# Fitting a nanobody to ribosomal protein uS8

A glycine, the only amino acid without a side chain, follows a run of three glutamates on the surface of small ribosomal subunit protein uS8 from Candidatus Levybacteria. That patch of our target offers a binder bare backbone beside negative charge.

The target sequence: MNYPVGDFLIRIKNAYMAGKKEVVAPSSKNILAISKILEEEGYIKKTKENKEERKIIVELSYSGRIPALSDVKLVSKPSVHEYFGKRKLMRATRAHGISVVTTNKGIMTSKKARSIGVGGELICHIS

The starting nanobody: DVQLQASGGGSVQAGGSLRLSCVASQNIFDDLPMGWYRQVPGSQRERVALIRDRFRSYAGSVEGRFTISRDNAKNSIYLQMNNLKPEDSAVYYCRAALADYYWGQGTQVTVSS

Folding the sequences together gives this model.
């Protein structure tokens, strides 16, 4: 797949559906950044990085049988110019779950982007 | 933005219990992630409990002793802290959406030997 971020997110979703405890993925700046957002937001338990092998190990989180992440909706249409200013990010943010954006200051949630006053391109919705 | 007010802290002997409360300024709902965090001066804040819908998780250091709960009708979450230890002494904060910049005021918990 020529969309590593999307592939990573779908791999996480599929692993949860299969009841797996871990996901191993190639490490990159963008994948690490998204994995850390998932960790901070409670959608995964922990991100472990093996810099020498350029891999990350994502530990999944469950409450009994309930997975921490139930859905990923990718918003990857390169021909759609969805640059969001602070006010537009408020309107695009979903009421439930989180939205992840890419900005000139890095990949972050739309809430963080709004709070620091940057715009960006919407990547996905996670719930 | 949702404003949150944490309360219920105090001083207690080791082995004791406290119940923290956090009241939101706006209606909360089941799939809004909410959490309790704590901070000892000079250290980074630590998430001790998370609730989202029916999902709950805890830091290993408090698992089995702390219980997070939510009452949407009262716009509140709670942290029941049992079998408290001196290591649990900290300022406790609550948050919604988990990645908010604004921590607000916390509530001090002090556990003495």
């Amino acid at each position: 797949m020529n969309y590593p971020v999307g592939d990573f997110l779908i791999r996480i979703k599929n692993a949860y559906m299969a009841g797996k405890k871990e996901v191993v993925a190639p490490s990159s700046k963008n994948i690490l950044a998204i994995s850390k957002i998932l960790e901070e937001e409670g959608y995964i338990k922990k991100t472990k990085e093996n810099k020498e092998e350029r891999k990350i190990i994502v530990e999944l989180s469950y409450s009994g049988r309930i997975p921490a992440l139930s859905d990923v909706k990718l918003v990857s249409k390169p021909s759609v110019h969805e640059y969001f200013g602070k006010r537009k990010l408020m309107r695009a943010t979903r009421a439930h779950g989180i939205s992840v954006v890419t900005t000139n200051k890095g990949i972050m949630t739309s809430k963080k982007a709004r709070s620091i006053g940057v715009g960006g391109e919407l990547i996905c919705h996670i719930s | 933005d949702v404003q949150l007010q944490a309360s219920g802290g105090g001083s207690v002997q080791a082995g004791g219990s406290l119940r923290l409360s956090c009241v939101a300024s706006q209606n909360i709902f089941d799939d809004l992630p909410m959490g309790w965090y704590r901070q000892v001066p000079g250290s980074q804040r630590e998430r001790v409990a998370l609730i989202r819908d029916r999902f709950r998780s805890y830091a290993g250091s408090v698992e089995g002793r702390f219980t997070i709960s939510r009452d949407n009708a009262k716009n509140s979450i709670y942290l029941q802290m049992n079998n408290l230890k001196p290591e649990d002494s900290a300022v406790y904060y609550c948050r919604a959406a988990l990645a908010d910049y604004y921590w607000g005021q916390g509530t001090q918990v002090t556990v003495s030997s």

Residues are numbered sequentially along each chain, not by an antibody scheme. Every structure and binding outcome here is a prediction, with no affinity measurement behind it.

At the start, the nanobody's second binding loop, CDR2, lies against target G42, Y43 and the loop from S61 to A68. CDR1 reaches target A95, while CDR3 meets the helix bearing target K112 and S115. In the nanobody's framework, R47 hydrogen-bonds to the backbone of target E39 and E40, and D1 forms a salt bridge with target R114. Each round mutates the current lead, the best design so far, and is judged against it.

## Round 1: Y101->F

What happens when this CDR3 tyrosine loses its hydroxyl? Predicted affinity is lower with Y101->F. The tyrosine rests against target K112 and S115, whereas the variant cannot be placed reliably on the target. Phenylalanine keeps the ring, so those contacts alone do not explain the drop.

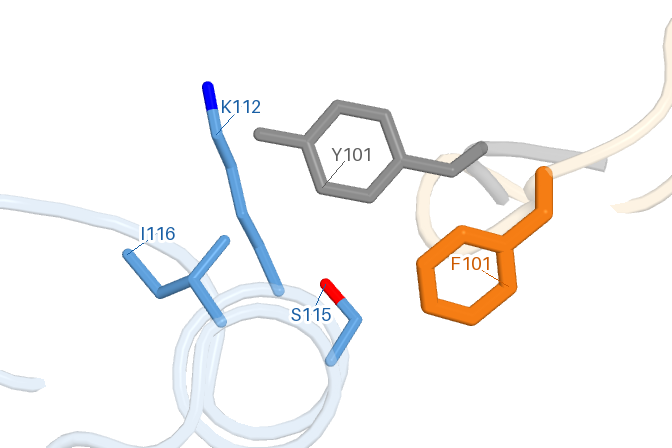
Y101->F, with the old side chain in gray, the new one in orange, and target K112, S115 and I116 in blue. These views use one predicted model apiece and draw its polar contacts as dashes; the discussion ignores those that don't recur across predictions.

## Round 2: S57->L

How does leucine fare in place of a small, polar CDR2 residue? S57->L leaves predicted affinity about the same. Serine grazes target S61, and leucine brushes both S61 and G42 as the nanobody shifts position. The added bulk finds little to hold, and the mutation is not kept.

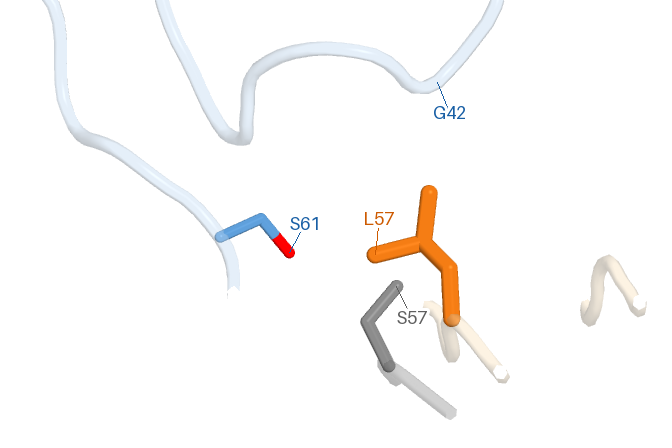
S57->L beside target G42 and S61.

## Round 3: A99->V

What does a branched side chain do at this CDR3 position? A99->V is predicted to diminish binding. Alanine has no consistent contact with the target, and the variant has no dependable binding pose. Valine might disturb the loop's shape, but no lost contact accounts for the result.

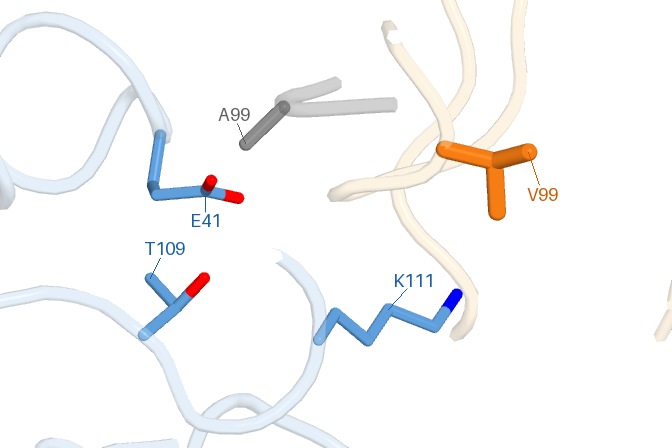
A99->V laid onto the earlier design's pose, with target E41, T109 and K111.

## Round 4: R56->L

Can leucine stand in for this CDR2 arginine? With R56->L, predicted affinity is lower. The arginine hydrogen-bonds to target S63 through its own backbone, while the variant's placement is uncertain. Leucine has the same backbone atoms, so the cause is unclear.

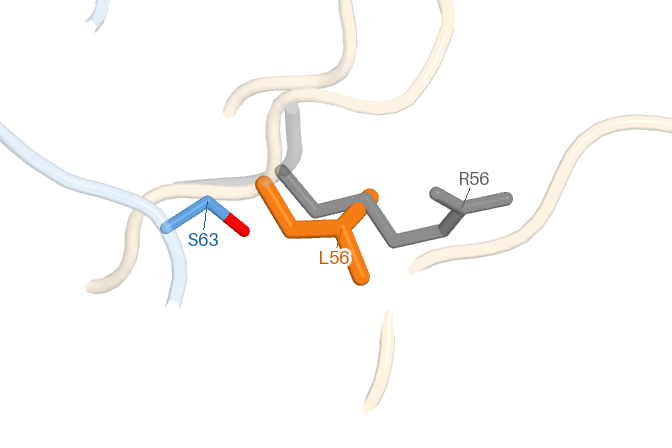
R56->L next to target S63.

## Round 5: A97->G

Does removing a methyl group from CDR3 matter? Predicted affinity hardly moves with A97->G. Alanine only skims target E41 and K111, and glycine keeps a faint touch on K111. There seems to be little packing to lose, and the current lead retains alanine.

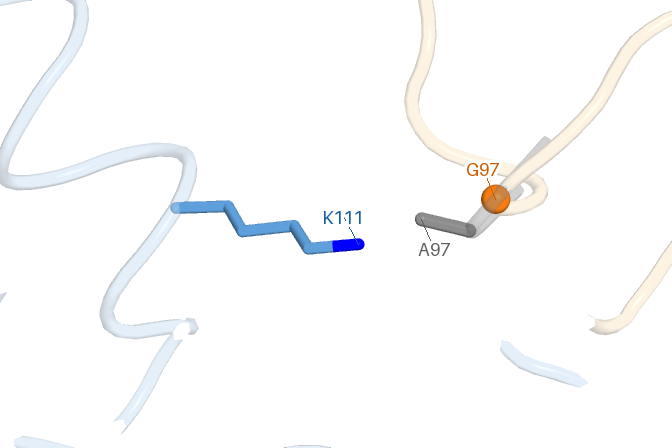
A97->G near target K111.

## Round 6: F55->D

What if an aromatic CDR2 residue becomes an acid? F55->D is predicted to diminish binding. Phenylalanine spreads across target S61, Y62, S63, I66, P67 and A68, and with aspartate no convincing complex emerges. A short, charged side chain is probably a poor substitute against nonpolar isoleucine, proline and alanine, where it would shed water without gaining a countercharge.

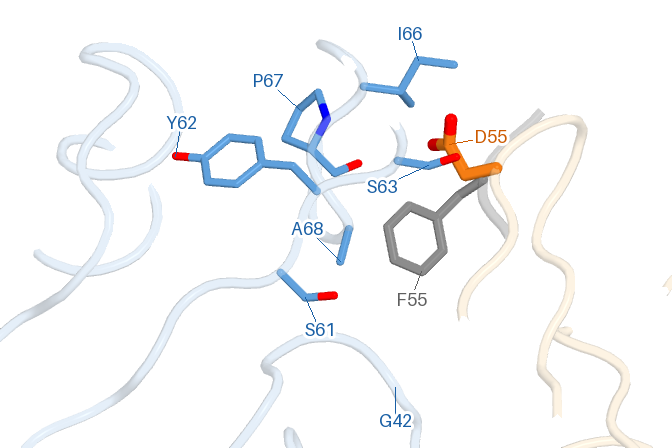
F55->D laid onto the earlier design's pose, with target residues including Y62, I66, P67 and A68.

## Round 7: D31->G

How does CDR1 respond to losing an acidic side chain? D31->G makes no real difference to predicted affinity. Aspartate lightly touches target H96, and glycine sits just within reach of target H96 and G97. Both contacts look peripheral, and aspartate stays.

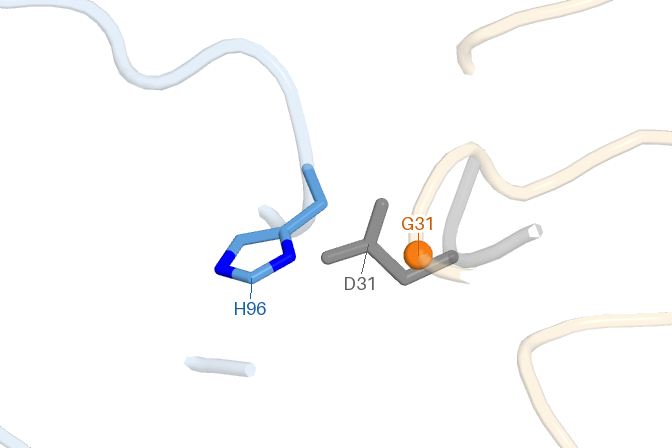
D31->G beside target H96.

## Round 8: R52->F

Can an aromatic ring replace arginine at this CDR2 position? Predicted affinity is lower for R52->F. Arginine hydrogen-bonds to the backbone of target G42 and A68 and leans on target Y43, whereas the variant finds no reliable pose. Phenylalanine offers bulk, but its side chain cannot donate hydrogen bonds, which likely matters here.

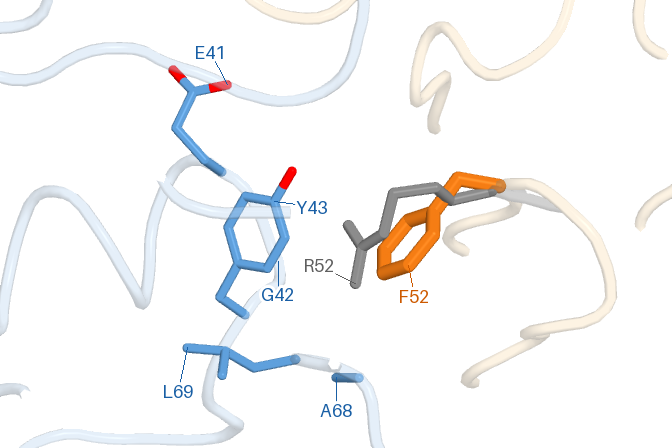
R52->F among target E41, G42, Y43, A68 and L69.

## Round 9: R52->Q

What about a polar residue at the same spot? R52->Q is also predicted to diminish binding. The complex again becomes uncertain, leaving no clear replacement for the bonds to target G42 and A68. Glutamine can donate hydrogen bonds but is shorter and neutral, suggesting that arginine's reach or charge counts too.

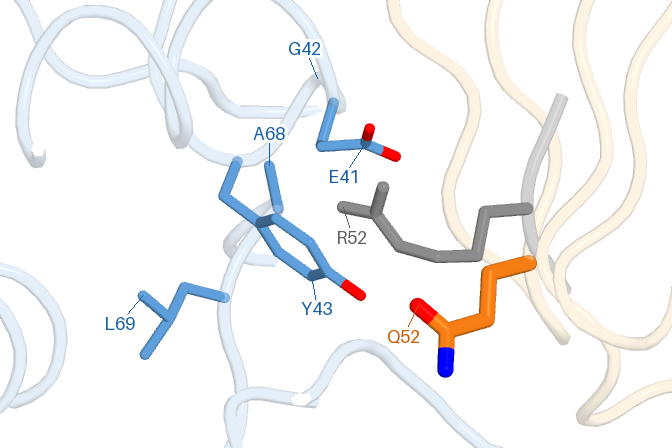
R52->Q among target E41, G42, Y43, A68 and L69.

## Round 10: Y101->V

What happens when the CDR3 tyrosine shrinks to valine? Predicted affinity is higher, and the Y101->V design becomes the current lead. Valine gives up the tyrosine's packing against target K112 and S115 and makes no lasting contact itself.

The nanobody also shifts. Its D31 now hydrogen-bonds to the backbone of target G97, and its P33 settles against target E41. Its R47 gains a bond to the backbone of target I44 and loses the one to E40. The benefit probably comes from this repositioning, which a ring as bulky as round 1's phenylalanine may not allow.

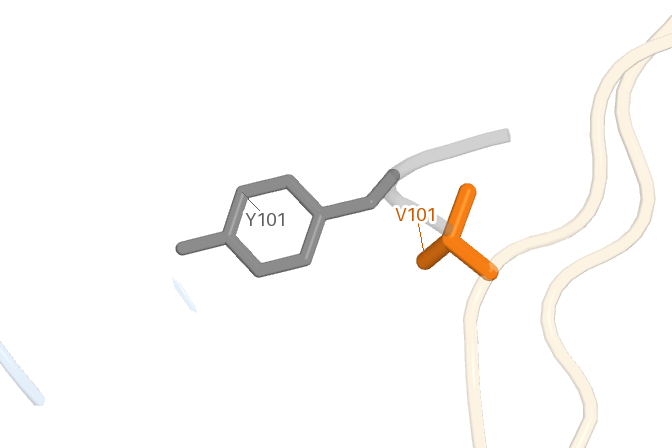
Y101->V with the old binder laid onto the new pose and no target residue close enough to be drawn.

## Round 11: L50->Y

How does a larger, aromatic residue fare at this CDR2 position? Predicted affinity stays roughly level with L50->Y. Leucine covers target G42, while tyrosine covers both G42 and E41 and hydrogen-bonds to the E41 backbone.

Elsewhere, nanobody F55 and R95 gain packing against target I66 and E40 respectively, and nanobody S57 bonds to target S61. However, nanobody P33 loses its packing against target E41, and nanobody R47 loses bonds to the backbone of target E39 and K45. The changes appear to cancel, and leucine remains.

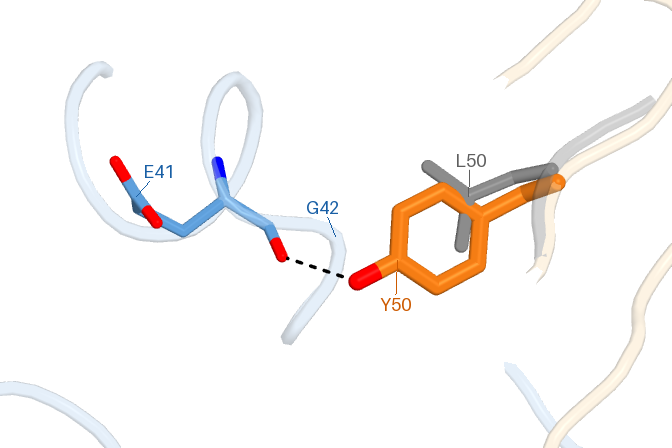
L50->Y over target E41 and G42.

## Round 12: A97->L

What does a longer side chain do in place of this CDR3 alanine? A97->L is predicted to boost binding and joins the current lead. Where alanine only grazes target E40 and E41, leucine presses against both, and its backbone hydrogen-bonds to target K111. Glutamate has a nonpolar stem beneath its charged tip, and leucine plausibly reaches that surface where alanine and glycine fall short.

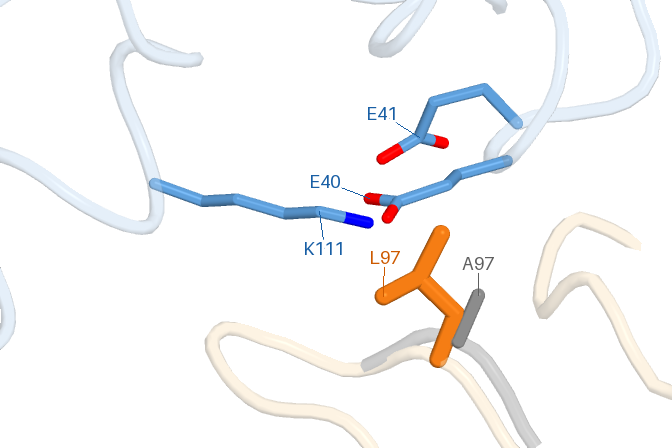
A97->L with target E40, E41 and K111.

## Round 13: L50->V

Does trimming the CDR2 leucine by one carbon matter? Predicted affinity is far lower with L50->V. Leucine lies against target G42, and the valine variant has no trustworthy placement. Glycine extends no side chain toward a partner, so the binder probably has to span the gap, as leucine and tyrosine both can.

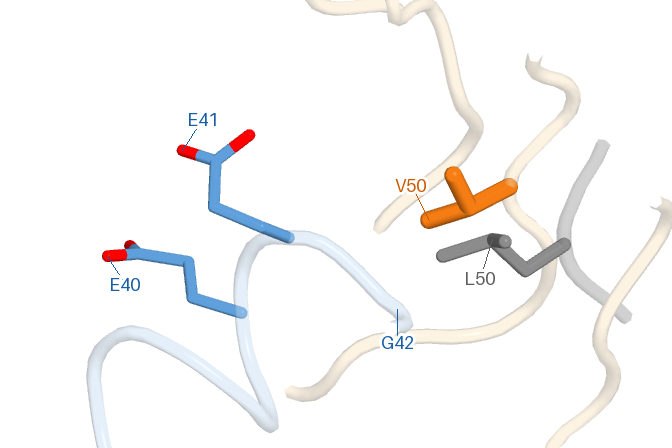
L50->V near target E40, E41 and G42.

## Round 14: P33->V

What follows when the CDR1 proline becomes valine? Predicted affinity is higher, so P33->V is carried forward. By this stage proline makes only glancing contact with target E41, whereas valine packs against it. Nanobody S57 gains a hydrogen bond to target S61, although nanobody L97 loses its backbone bond to target K111. Better coverage of the glutamate may explain the gain, as may a backbone freed from proline's ring.

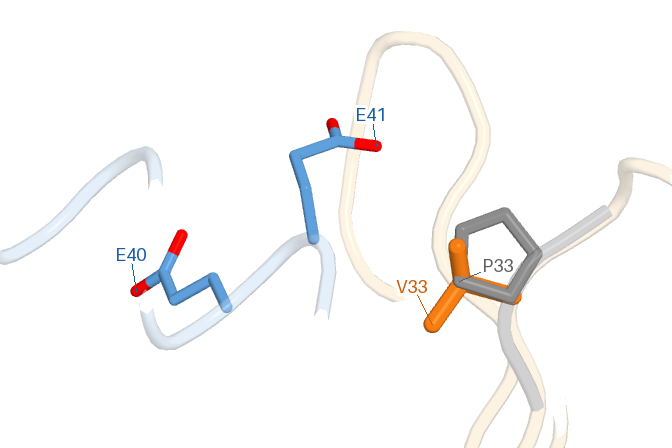
P33->V beside target E40 and E41.

## Round 15: L32->S

Can the neighboring CDR1 leucine become small and polar? L32->S leaves predicted affinity essentially unchanged and is not adopted. Neither residue contacts the target consistently. The bond from nanobody S57 to target S61 disappears, which suggests that it contributes little alone.

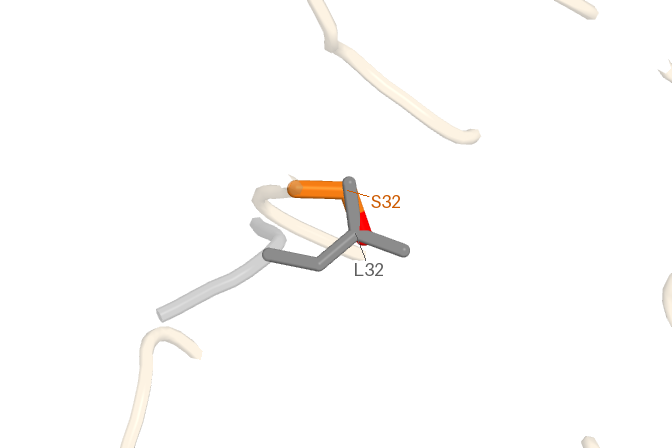
L32->S, with no target residue close enough to be drawn.

## Round 16: R56->I

How does isoleucine fare in place of this CDR2 arginine? Predicted affinity is about the same with R56->I, so arginine stays. It now only brushes target Y62 and S63, while isoleucine hydrogen-bonds to S63 through its own backbone. Arginine seems dispensable here, but round 4 tests leucine in a different design, so the two replacements cannot be compared directly.

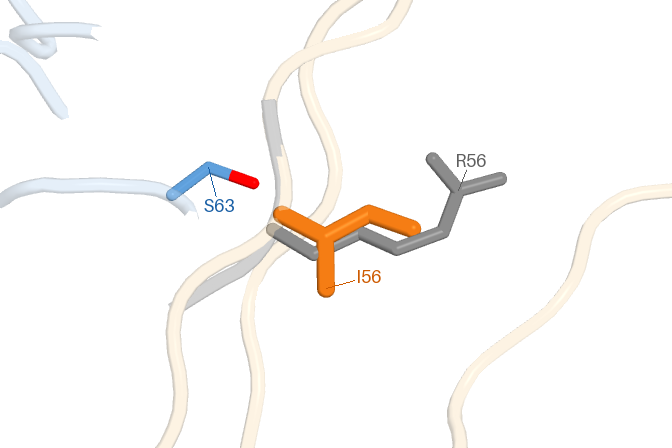
R56->I next to target S63.

## Round 17: F29->L

Does it matter whether this CDR1 residue is aromatic? F29->L has little effect on predicted affinity and is set aside. Phenylalanine meets target A95 in the starting design but has no stable contact in the current lead, and leucine makes none either.

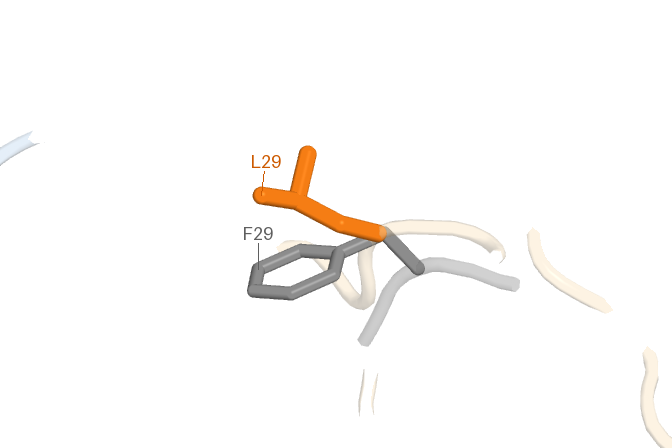
F29->L, with no target residue near enough to show.

## Round 18: R52->W

What does tryptophan do in place of this CDR2 arginine? R52->W is predicted to diminish binding sharply. Arginine now bonds to the backbone of target E41, G42 and A68 while resting on Y43, and the variant yields no credible complex. Tryptophan's rigid ring and lone NH probably cannot mimic arginine's flexible reach and fan of hydrogen-bond donors.

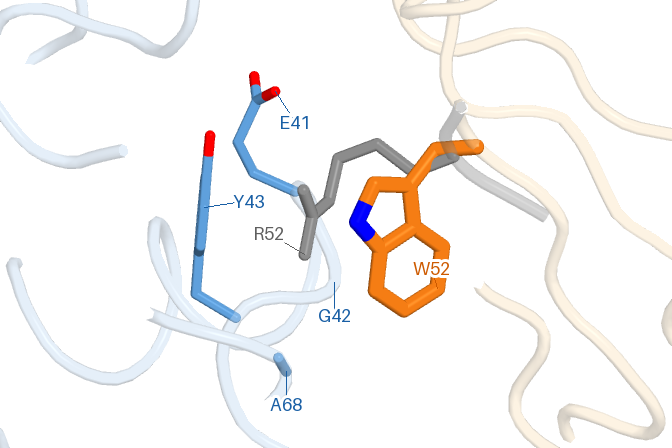
R52->W laid onto the earlier design's pose, with target E41, G42, Y43 and A68.

## The resulting design

The best design overall carries P33->V + A97->L + Y101->V. Its predicted affinity is far higher than the starting nanobody's, though confidence in the modelled interface is moderate.

Its sequence: DVQLQASGGGSVQAGGSLRLSCVASQNIFDDLVMGWYRQVPGSQRERVALIRDRFRSYAGSVEGRFTISRDNAKNSIYLQMNNLKPEDSAVYYCRALLADVYWGQGTQVTVSS

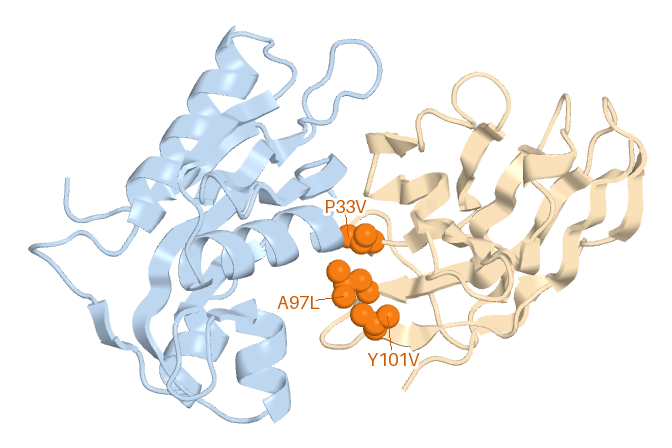
The whole final complex, with the target in pale blue, the binder in pale orange, and side chains that differ from the start as orange spheres.

## What this target wants from a binder

The predictions favor a CDR2 that grips exposed target backbone and covers the adjacent loop. That means arginine at binder position 52, bonding to target E41, G42 and A68, and phenylalanine at binder position 55, lying across target S61, Y62, S63, P67 and A68. Binder position 50 appears to need enough length to reach target G42, with leucine or tyrosine serving.

Around that core, the predictions favor aliphatic packing against the glutamates: binder V33 on target E41, and binder L97 on target E40 and E41. Valine is preferred at binder position 101, apparently for the pose it permits. Polar contacts complete the model, though no round mutates R47, Y58 or D100. Binder R47 bonds to the backbone of target E39 and K45, binder Y58's backbone to target K45, and binder S57 to target S61, while binder D100 forms a salt bridge with target K112.

On the binder, the predictions argue against phenylalanine, glutamine or tryptophan at 52, aspartate at 55 and valine at 50. At least in the starting design, they also disfavor leucine at 56, valine at 99 and phenylalanine at 101.